Biochemist: The target is a DUF6985 domain-containing protein from Bacillota: MNKQKIKIWGRSFDLPVMIKEYDNNGATDVQKDACSKMGDGSILWDSSKDGVEKYIIKNGLKENGIKEVDNIFKYVMPKSIYIPQTSKRTVGILCDYKFDKEHGLAIVFENEKYKKVGLEDIII

The starting binder is an antibody Fv, numbered sequentially along each chain: VH: EVQLLESGGGLVQPGGSLRLSCAASGFTLSRYIMNWVRQAPGKGLEWVSSIISLVGFIYYADSVKGRFTISRDNSKNTLYLQMNSLRAEDTAVYYCAGKKLFGNRVVWGQGTTVTVSS VL: DIQMTQSPSSLSASVGDRVTITCRSSQRDIKHVNWYQQKPGKAPKLLIFVVDWLQSGVPSRFRGSGSETDFTLTISGLQPEDSATYYCQQDLDFPYTFGGGTKVEIK

In silico complex, binder last:
Amino acid sequence: MNKQKIKIWGRSFDLPVMIKEYDNNGATDVQKDACSKMGDGSILWDSSKDGVEKYIIKNGLKENGIKEVDNIFKYVMPKSIYIPQTSKRTVGILCDYKFDKEHGLAIVFENEKYKKVGLEDIII
Amino acid sequence: EVQLLESGGGLVQPGGSLRLSCAASGFTLSRYIMNWVRQAPGKGLEWVSSIISLVGFIYYADSVKGRFTISRDNSKNTLYLQMNSLRAEDTAVYYCAGKKLFGNRVVWGQGTTVTVSS
Amino acid sequence: DIQMTQSPSSLSASVGDRVTITCRSSQRDIKHVNWYQQKPGKAPKLLIFVVDWLQSGVPSRFRGSGSETDFTLTISGLQPEDSATYYCQQDLDFPYTFGGGTKVEIK
């Protein structure tokens, strides 16, 4: 399994990369381009930090009496990178998520910009 | 209620074949990593094989590569393990287990026993 | 391949005791470490995932911890129903690997 090193929110990970393919046609040029532009630089990945923190406050921490995030990794743990087959260069960081244990949490980037965070259905 | 139910275990001679089935109910396989995990009598847990349903990636333990084949039938919501060229050391309880690709939902079957003996 | 080395292989303790089971990984800073409980004749039950996140419905006397290569499962206030074999497991990278197990017996 291919792996990609990333640095996100101050921590380094070496994550497996899952590329969605259909009917043995292999990865598309858009998917290959997404992989090549992914890089290991933290600027892209860190751009998600505010959005993810707001999400977990709204969807977990508030119900447990916690209003601020001091360590995002107490609640969100990256597990893999997913590249769907879409018309845009799309990368998802798939994470285990403390407060929705069934669905986890997906962080979506399009064209090398943070786009959104949510449960698995936003990218799968 | 989510469940996994294994079947197809039994007594088989060395060199023989068996096909294990694992029927899923209460969920679909598509969002899960589906696994076969075995446990020899009096021993620990050993991972055997996985299929990542989302991307169709398949993995095997070195001890079973070339002899075992994992597969699924989405229309029957069923996972399979075709076991060929069986050896005495393949004797174990075989568990089917599903883990959400991300998230922590884990489902285990109750196991099916495979005995490889002359 | 990531090896998970678990110790002790067995232990015996009294109701109310604090017990600690350790697991060492051959690779540093893996974060997807799970703990399972298995009773005789039953399938494994997930207790803890992502090192220290407690699974729903698991008593709070179970606690996970660890960093770098060393991970622990702690049972504070051991109960009779905690008699079982415990396994650590990593599910970050294939092949998935389990520790050798720790059998916990009540005196």
């Amino acid at each position: 399994m291919n792996k990609q090193k990333i640095k996100i929110w101050g921590r380094s990970f070496d994550l497996p990369v899952m590329i969605k393919e259909y009917d043995n046609n292999g990865a598309t040029d858009v998917q290959k381009d997404a992989c090549s532009k992914m890089g290991d630089g933290s600027i892209l990945w860190d751009s998600s930090k505010d959005g993810v923190e707001k999400y977990i406050i709204k969807n977990g921490l508030k119900e447990n009496g916690i209003k601020e995030v001091d360590n995002i990794f107490k609640y969100v743990m990256p597990k893999s990178i997913y590249i769907p087959q879409t018309s845009k260069r799309t990368v998802g960081i798939l994470c285990d998520y403390k407060f929705d244990k069934e669905h986890g949490l997906a962080i979506v980037f399009e064209n090398e910009k943070y786009k959104k965070v949510g449960l698995e259905d936003i990218i799968i | 209620e989510v469940q996994l139910l294994e079947s197809g275990g039994g007594l088989v001679q060395p060199g023989g074949s068996l096909r294990l089935s694992c029927a899923a109910s209460g969920f679909t396989l598509s969002r899960y990593i589906m696994n076969w995990v075995r446990q020899a009598p009096g021993k620990g847990l050993e991972w055997v094989s996985s299929i990542i349903s989302l991307v169709g990636f398949i993995y095997y333990a070195d001890s079973v590569k070339g002899r075992f084949t994992i597969s699924r039938d989405n229309s029957k919501n069923t996972l399979y393990l075709q076991m060929n060229s069986l050896r005495a050391e393949d004797t174990a309880v075989y568990y089917c287990a599903g883990k959400k690709l991300f998230g922590n939902r884990v489902v285990w079957g109750q196991g099916t026993t495979v005995t490889v003996s002359s | 391949d990531i090896q998970m080395t678990q110790s002790p292989s067995s232990l015996s303790a009294s109701v109310g005791d604090r017990v600690t089971i350790t697991c060492r990984s051959s690779q540093r800073d893996i974060k997807h470490v799970n703990w399972y409980q298995q009773k005789p004749g039953k399938a494994p039950k997930l207790l803890i995932f992502v090192v220290d996140w407690l699974q729903s419905g698991v008593p709070s006397r179970f606690r996970g911890s660890g960093s770098e290569t060393d991970f622990t499962l702690t049972i504070s206030g051991l109960q009779p129903e905690d008699s079982a074999t415990y396994y650590c497991q990593q599910d970050l990278d294939f092949p998935y690997t389990f520790g050798g197990g720790t059998k916990v017996e009540i005196k």

How does it sit?

Structural biologist: All structures and binding outcomes here are computed, not measured. Heavy F102 nestles among target L94, A106 and I124, while heavy CDR-H2 covers target M18. The light chain lies over target M77, with salt bridges to target K3 and K79.

Biochemist: Heavy G103 hydrogen-bonds through its backbone to target D96. What is predicted for heavy G103T?

Structural biologist: Decline, and a large one. No reliable pose emerges. The loop may need glycine's flexibility or small size.

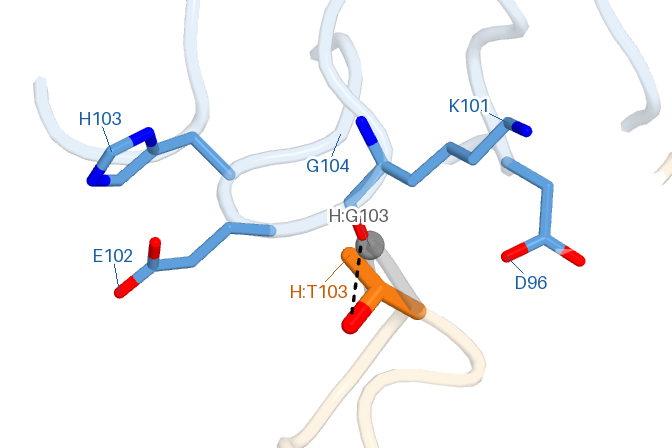
Heavy G103T near target D96 and K101, with the old side chain gray, the new one orange and target residues blue. Dashes in these pictures mark polar contacts in a single prediction; the text goes by what most predictions agree on, which may be fewer bonds.

Biochemist: Light H32 touches target M77 and K79, and hydrogen-bonds to target D96 and the P78 backbone. Does light H32K weaken the modelled interaction?

Structural biologist: Yes, it weakens, and the placement becomes uncertain. Lysine probably cannot reproduce the ring's hydrogen bonds, and it brings positive charge near target K79.

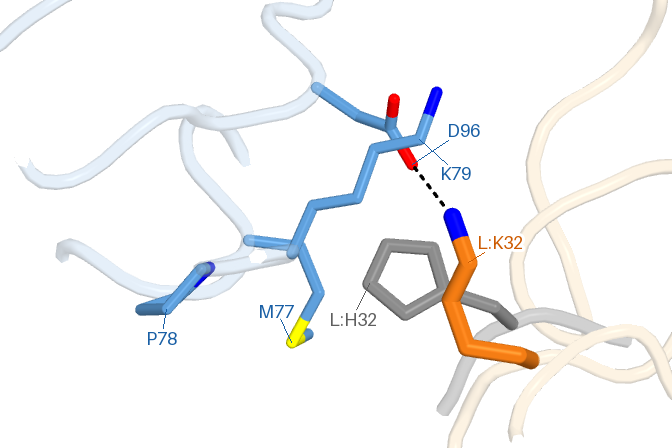
Light H32K with target M77, P78, K79 and D96.

Biochemist: Light W53 lies against target K74 through M77 and D96 through K98, hydrogen-bonding to the K74 backbone. Is light W53N predicted to help, hurt or be neutral?

Structural biologist: It hurts badly, leaving no dependable pose. Asparagine is presumably too small to cover that surface.

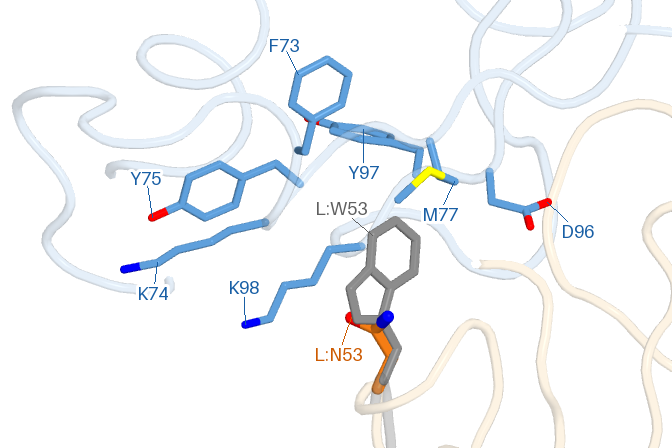
Light W53N with target K74, Y75, M77 and Y97.

Biochemist: Heavy N104 makes a backbone-to-backbone hydrogen bond with target K101, which light S56 just grazes. With heavy N104E and light S56G, would predicted binding get stronger?

Structural biologist: No, it would weaken sharply. The model cannot place this design confidently. Glutamate might be repelled by target E102, but either mutation could be responsible.

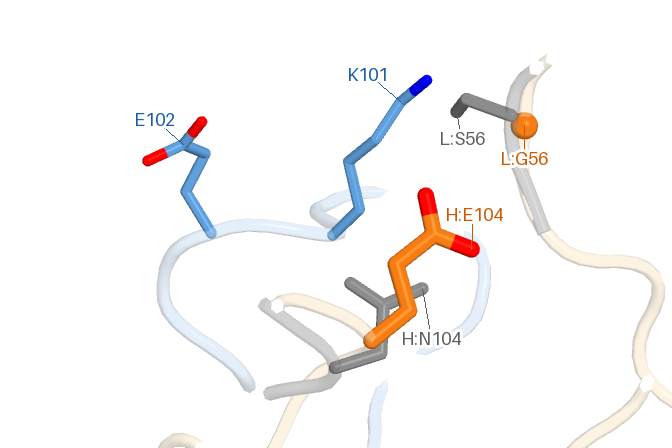
Heavy N104E and light S56G with target K101 and E102.

Biochemist: Light L92 has no consistent target contact. What does light L92Y do to computed binding?

Structural biologist: It weakens binding, and the pose is unresolved. The contacts don't explain why.

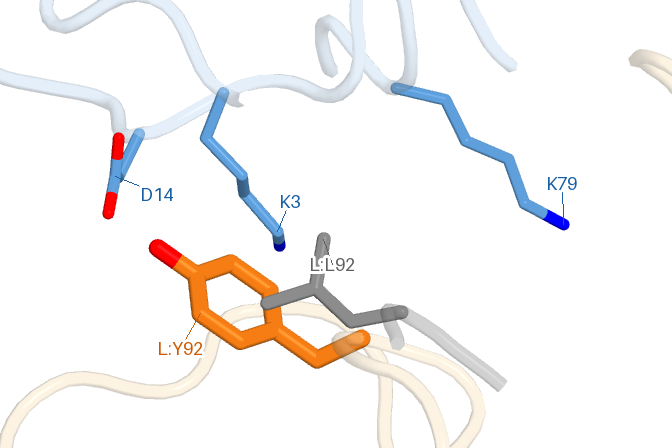
Light L92Y with target K3, D14 and K79.

Biochemist: Heavy R31 forms salt bridges with target E120 and D121 and touches I124. Where does heavy R31W land relative to the running best?

Structural biologist: Below it in the predictions. Tryptophan rests on target E120 without either salt bridge, and heavy L54 and F102 also lose touch with target I124. This acidic patch seems to want a positive partner.

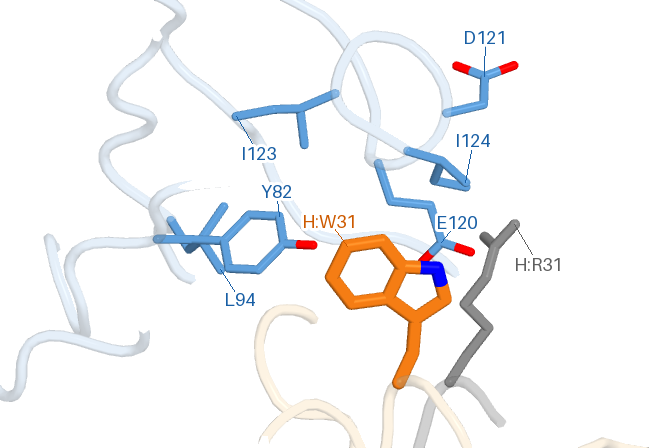
Heavy R31W with target E120, D121 and I124.

Biochemist: Light K31 touches target M77 and R11, whose positive charge it shares. A verdict on the predicted effect of light K31H?

Structural biologist: Improvement. Histidine contacts target F13 and M77 and hydrogen-bonds to the P78 backbone. A mostly neutral ring likely eases repulsion and suits those hydrophobic neighbours. This design becomes the running best.

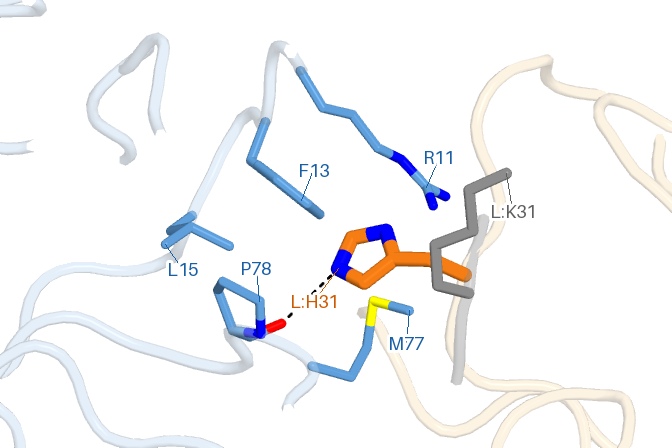
Light K31H with target R11, F13, M77 and P78.

Biochemist: Heavy G103 has that backbone bond to target D96, and light F49, in the framework, leans on target K101. Do heavy G103P and light F49Y weaken the modelled interaction?

Structural biologist: Yes, greatly, with no trustworthy pose. Proline constrains the backbone and lacks an amide hydrogen. That fits a need for glycine, though the light mutation may contribute.

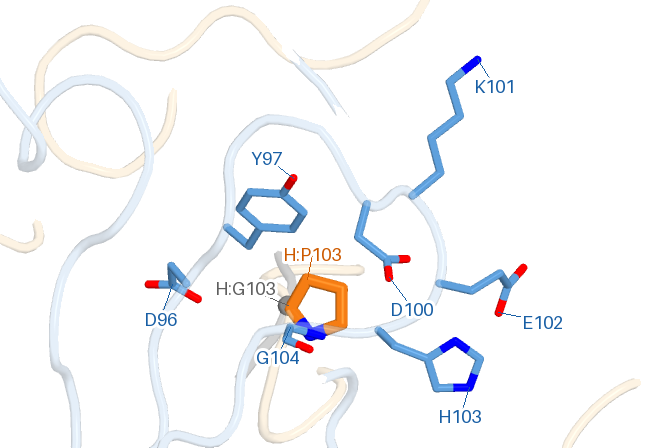
Heavy G103P with target D96, K101 and E102.

Biochemist: Heavy L101 rests on target M18. How do the predictions rate heavy L101V?

Structural biologist: Neutral. Valine still reaches target M18, so a smaller hydrophobic side chain apparently suffices. The running best keeps leucine.

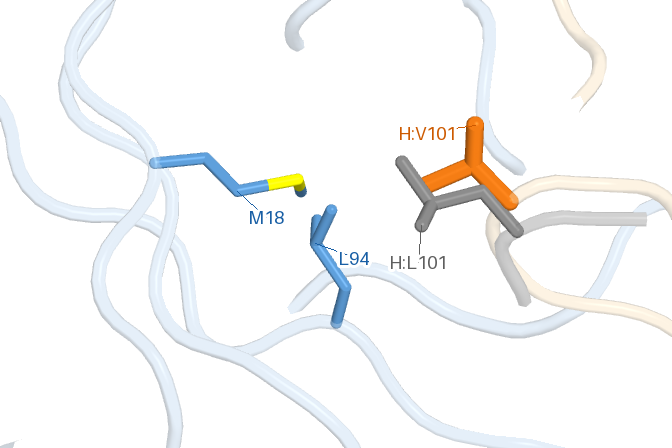
Heavy L101V with target M18 and L94.

Biochemist: Heavy R31 pairs with target E120 and D121, and heavy R105 with target E102. Would heavy R31S plus heavy R105S be expected to bind more strongly?

Structural biologist: No, far more weakly, and no clear pose forms. Serine cannot make those salt bridges, a plausible cause, though each mutation's share is unknown.

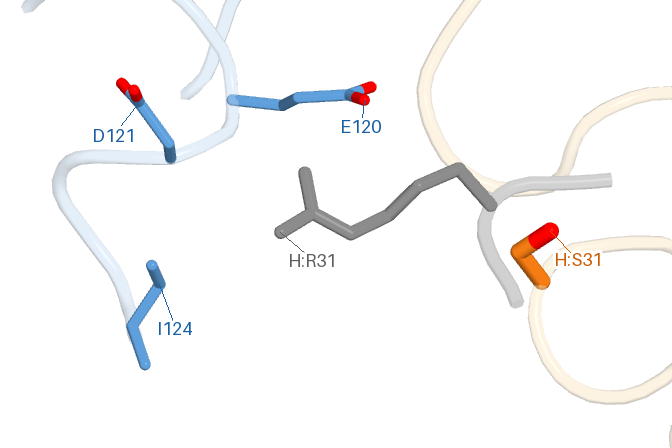
Heavy R31S with target E120, D121 and I124.

Biochemist: What does heavy R105W alone, at that salt bridge to target E102, do to predicted binding?

Structural biologist: It weakens binding severely, leaving the pose in doubt. Losing the charge, adding a bulky ring, or both could explain it.

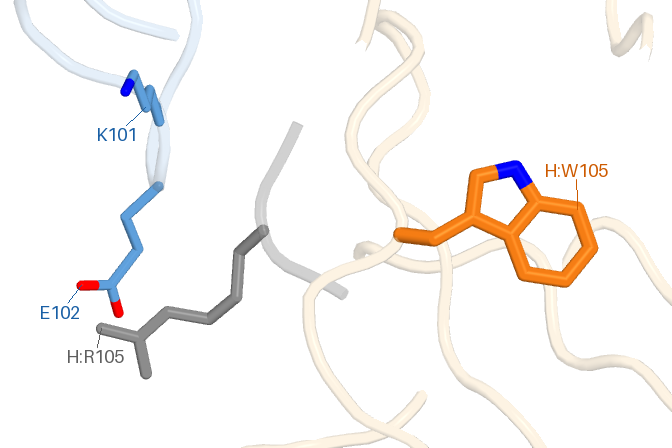
Heavy R105W, laid onto the earlier design's pose, with target K101 and E102.

Biochemist: Take heavy R105K, again facing target E102, with light W53V, where tryptophan spans target K74 to Y97. Where does that design land?

Structural biologist: Far below the running best in the predictions, with no convincing pose. Valine, like asparagine, probably covers too little, so we cannot tell whether lysine can replace the arginine.

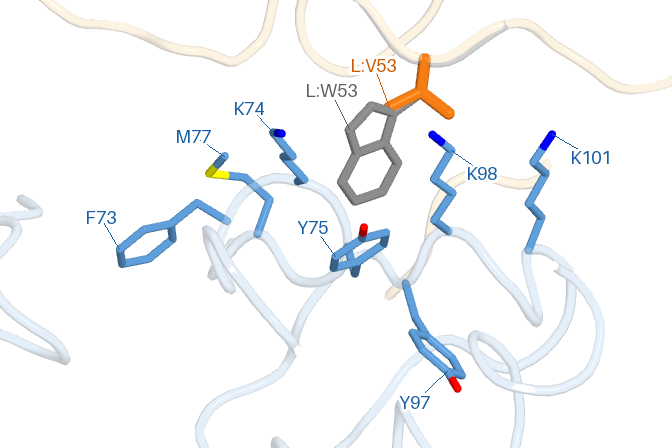
Light W53V, laid onto the earlier design's pose, with target K74, Y75, M77 and Y97.

Biochemist: Heavy F57 sits against target M1, which light F94 only brushes. What is computed for heavy F57Y with light F94W?

Structural biologist: Improvement. Heavy Y57 contacts target M18 and hydrogen-bonds to the I19 backbone, light W94 covers target M1, and heavy I52 regains contact with target M18. The added hydroxyl and larger ring may both help, but neither is tested alone. Both join the running best.

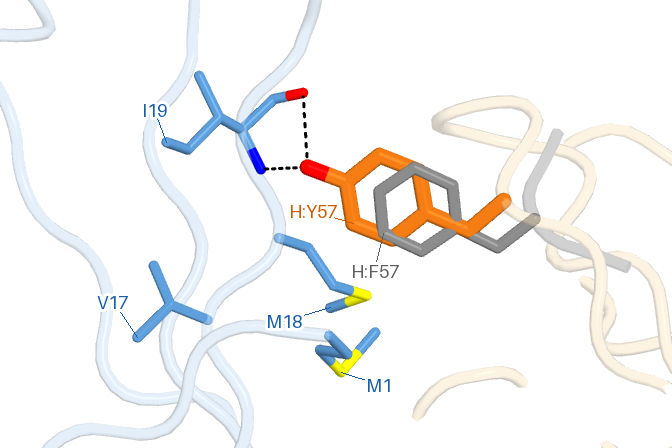
Heavy F57Y with target M1, M18 and I19.

Biochemist: Heavy V55 touches target M18, and heavy N104 bonds to the target K101 backbone. Do heavy V55Y and N104K weaken the predicted interaction?

Structural biologist: Yes, drastically, and the binder has no assured position. Tyrosine may crowd the site, or the loop may need asparagine, since designs with either charge there fare poorly. Neither mutation is isolated.

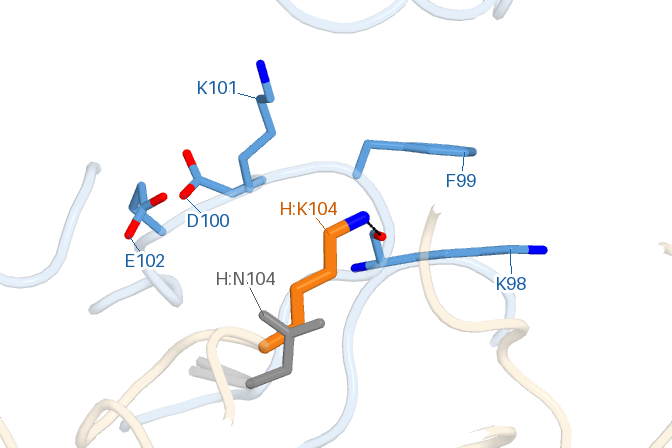
Heavy N104K with target K98, K101 and E102.

Biochemist: Light H31 now rests on target F13 and M77. Is light H31Y expected to help, hurt or be neutral?

Structural biologist: It helps, and is kept. Tyrosine holds both contacts and adds target R11, while light W94 gains target P16. A larger uncharged ring probably fills the site better and can lie against arginine without repulsion.

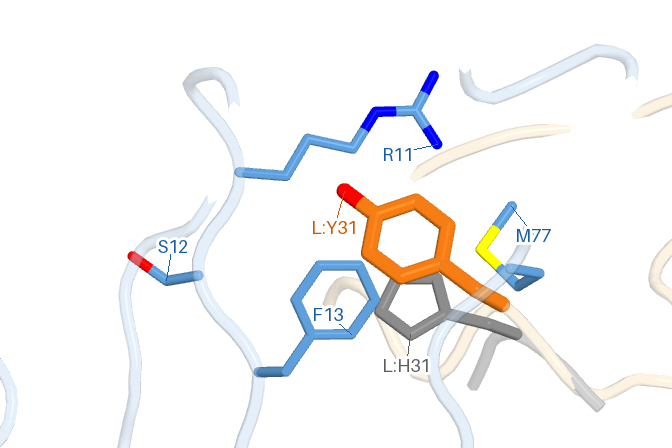
Light H31Y with target R11, F13 and M77.

Biochemist: Which design is best overall?

Structural biologist: The one carrying heavy F57Y, light K31Y and light F94W. It has a confident modelled interface and is predicted to bind far better than the start: VH: EVQLLESGGGLVQPGGSLRLSCAASGFTLSRYIMNWVRQAPGKGLEWVSSIISLVGYIYYADSVKGRFTISRDNSKNTLYLQMNSLRAEDTAVYYCAGKKLFGNRVVWGQGTTVTVSS VL: DIQMTQSPSSLSASVGDRVTITCRSSQRDIYHVNWYQQKPGKAPKLLIFVVDWLQSGVPSRFRGSGSETDFTLTISGLQPEDSATYYCQQDLDWPYTFGGGTKVEIK

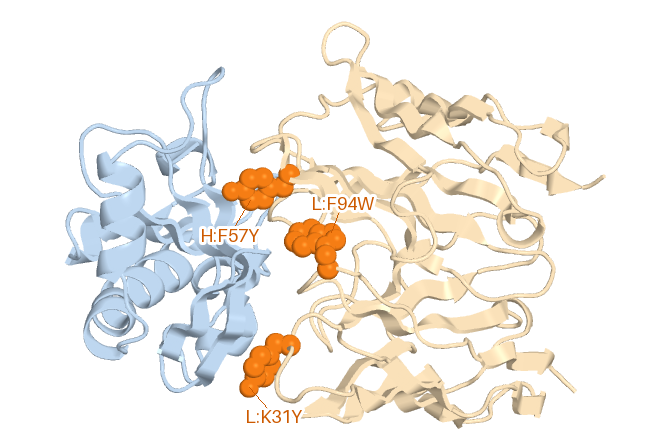
The final complex, with the target pale blue, the binder pale orange and side chains that differ from the start as orange spheres.

Biochemist: So what does this target want?

Structural biologist: The predictions favor aromatic coverage: light W53 across target K74 and Y97, light Y31 over target R11, F13 and M77, and, as a pair, heavy Y57 and light W94 around target M1 and M18. Heavy F102 fills a largely hydrophobic site, though it is never varied, and heavy position 101 accepts leucine or valine.

They also favor arginine at heavy 31 and 105, facing target E120, D121 and E102, and light H32 bonding to the target P78 backbone. Keep heavy G103 and, more tentatively, heavy N104, although neither shows a steady contact in the final model. Avoid lysine at light 31 or 32, small replacements for light W53, and tyrosine at light 92.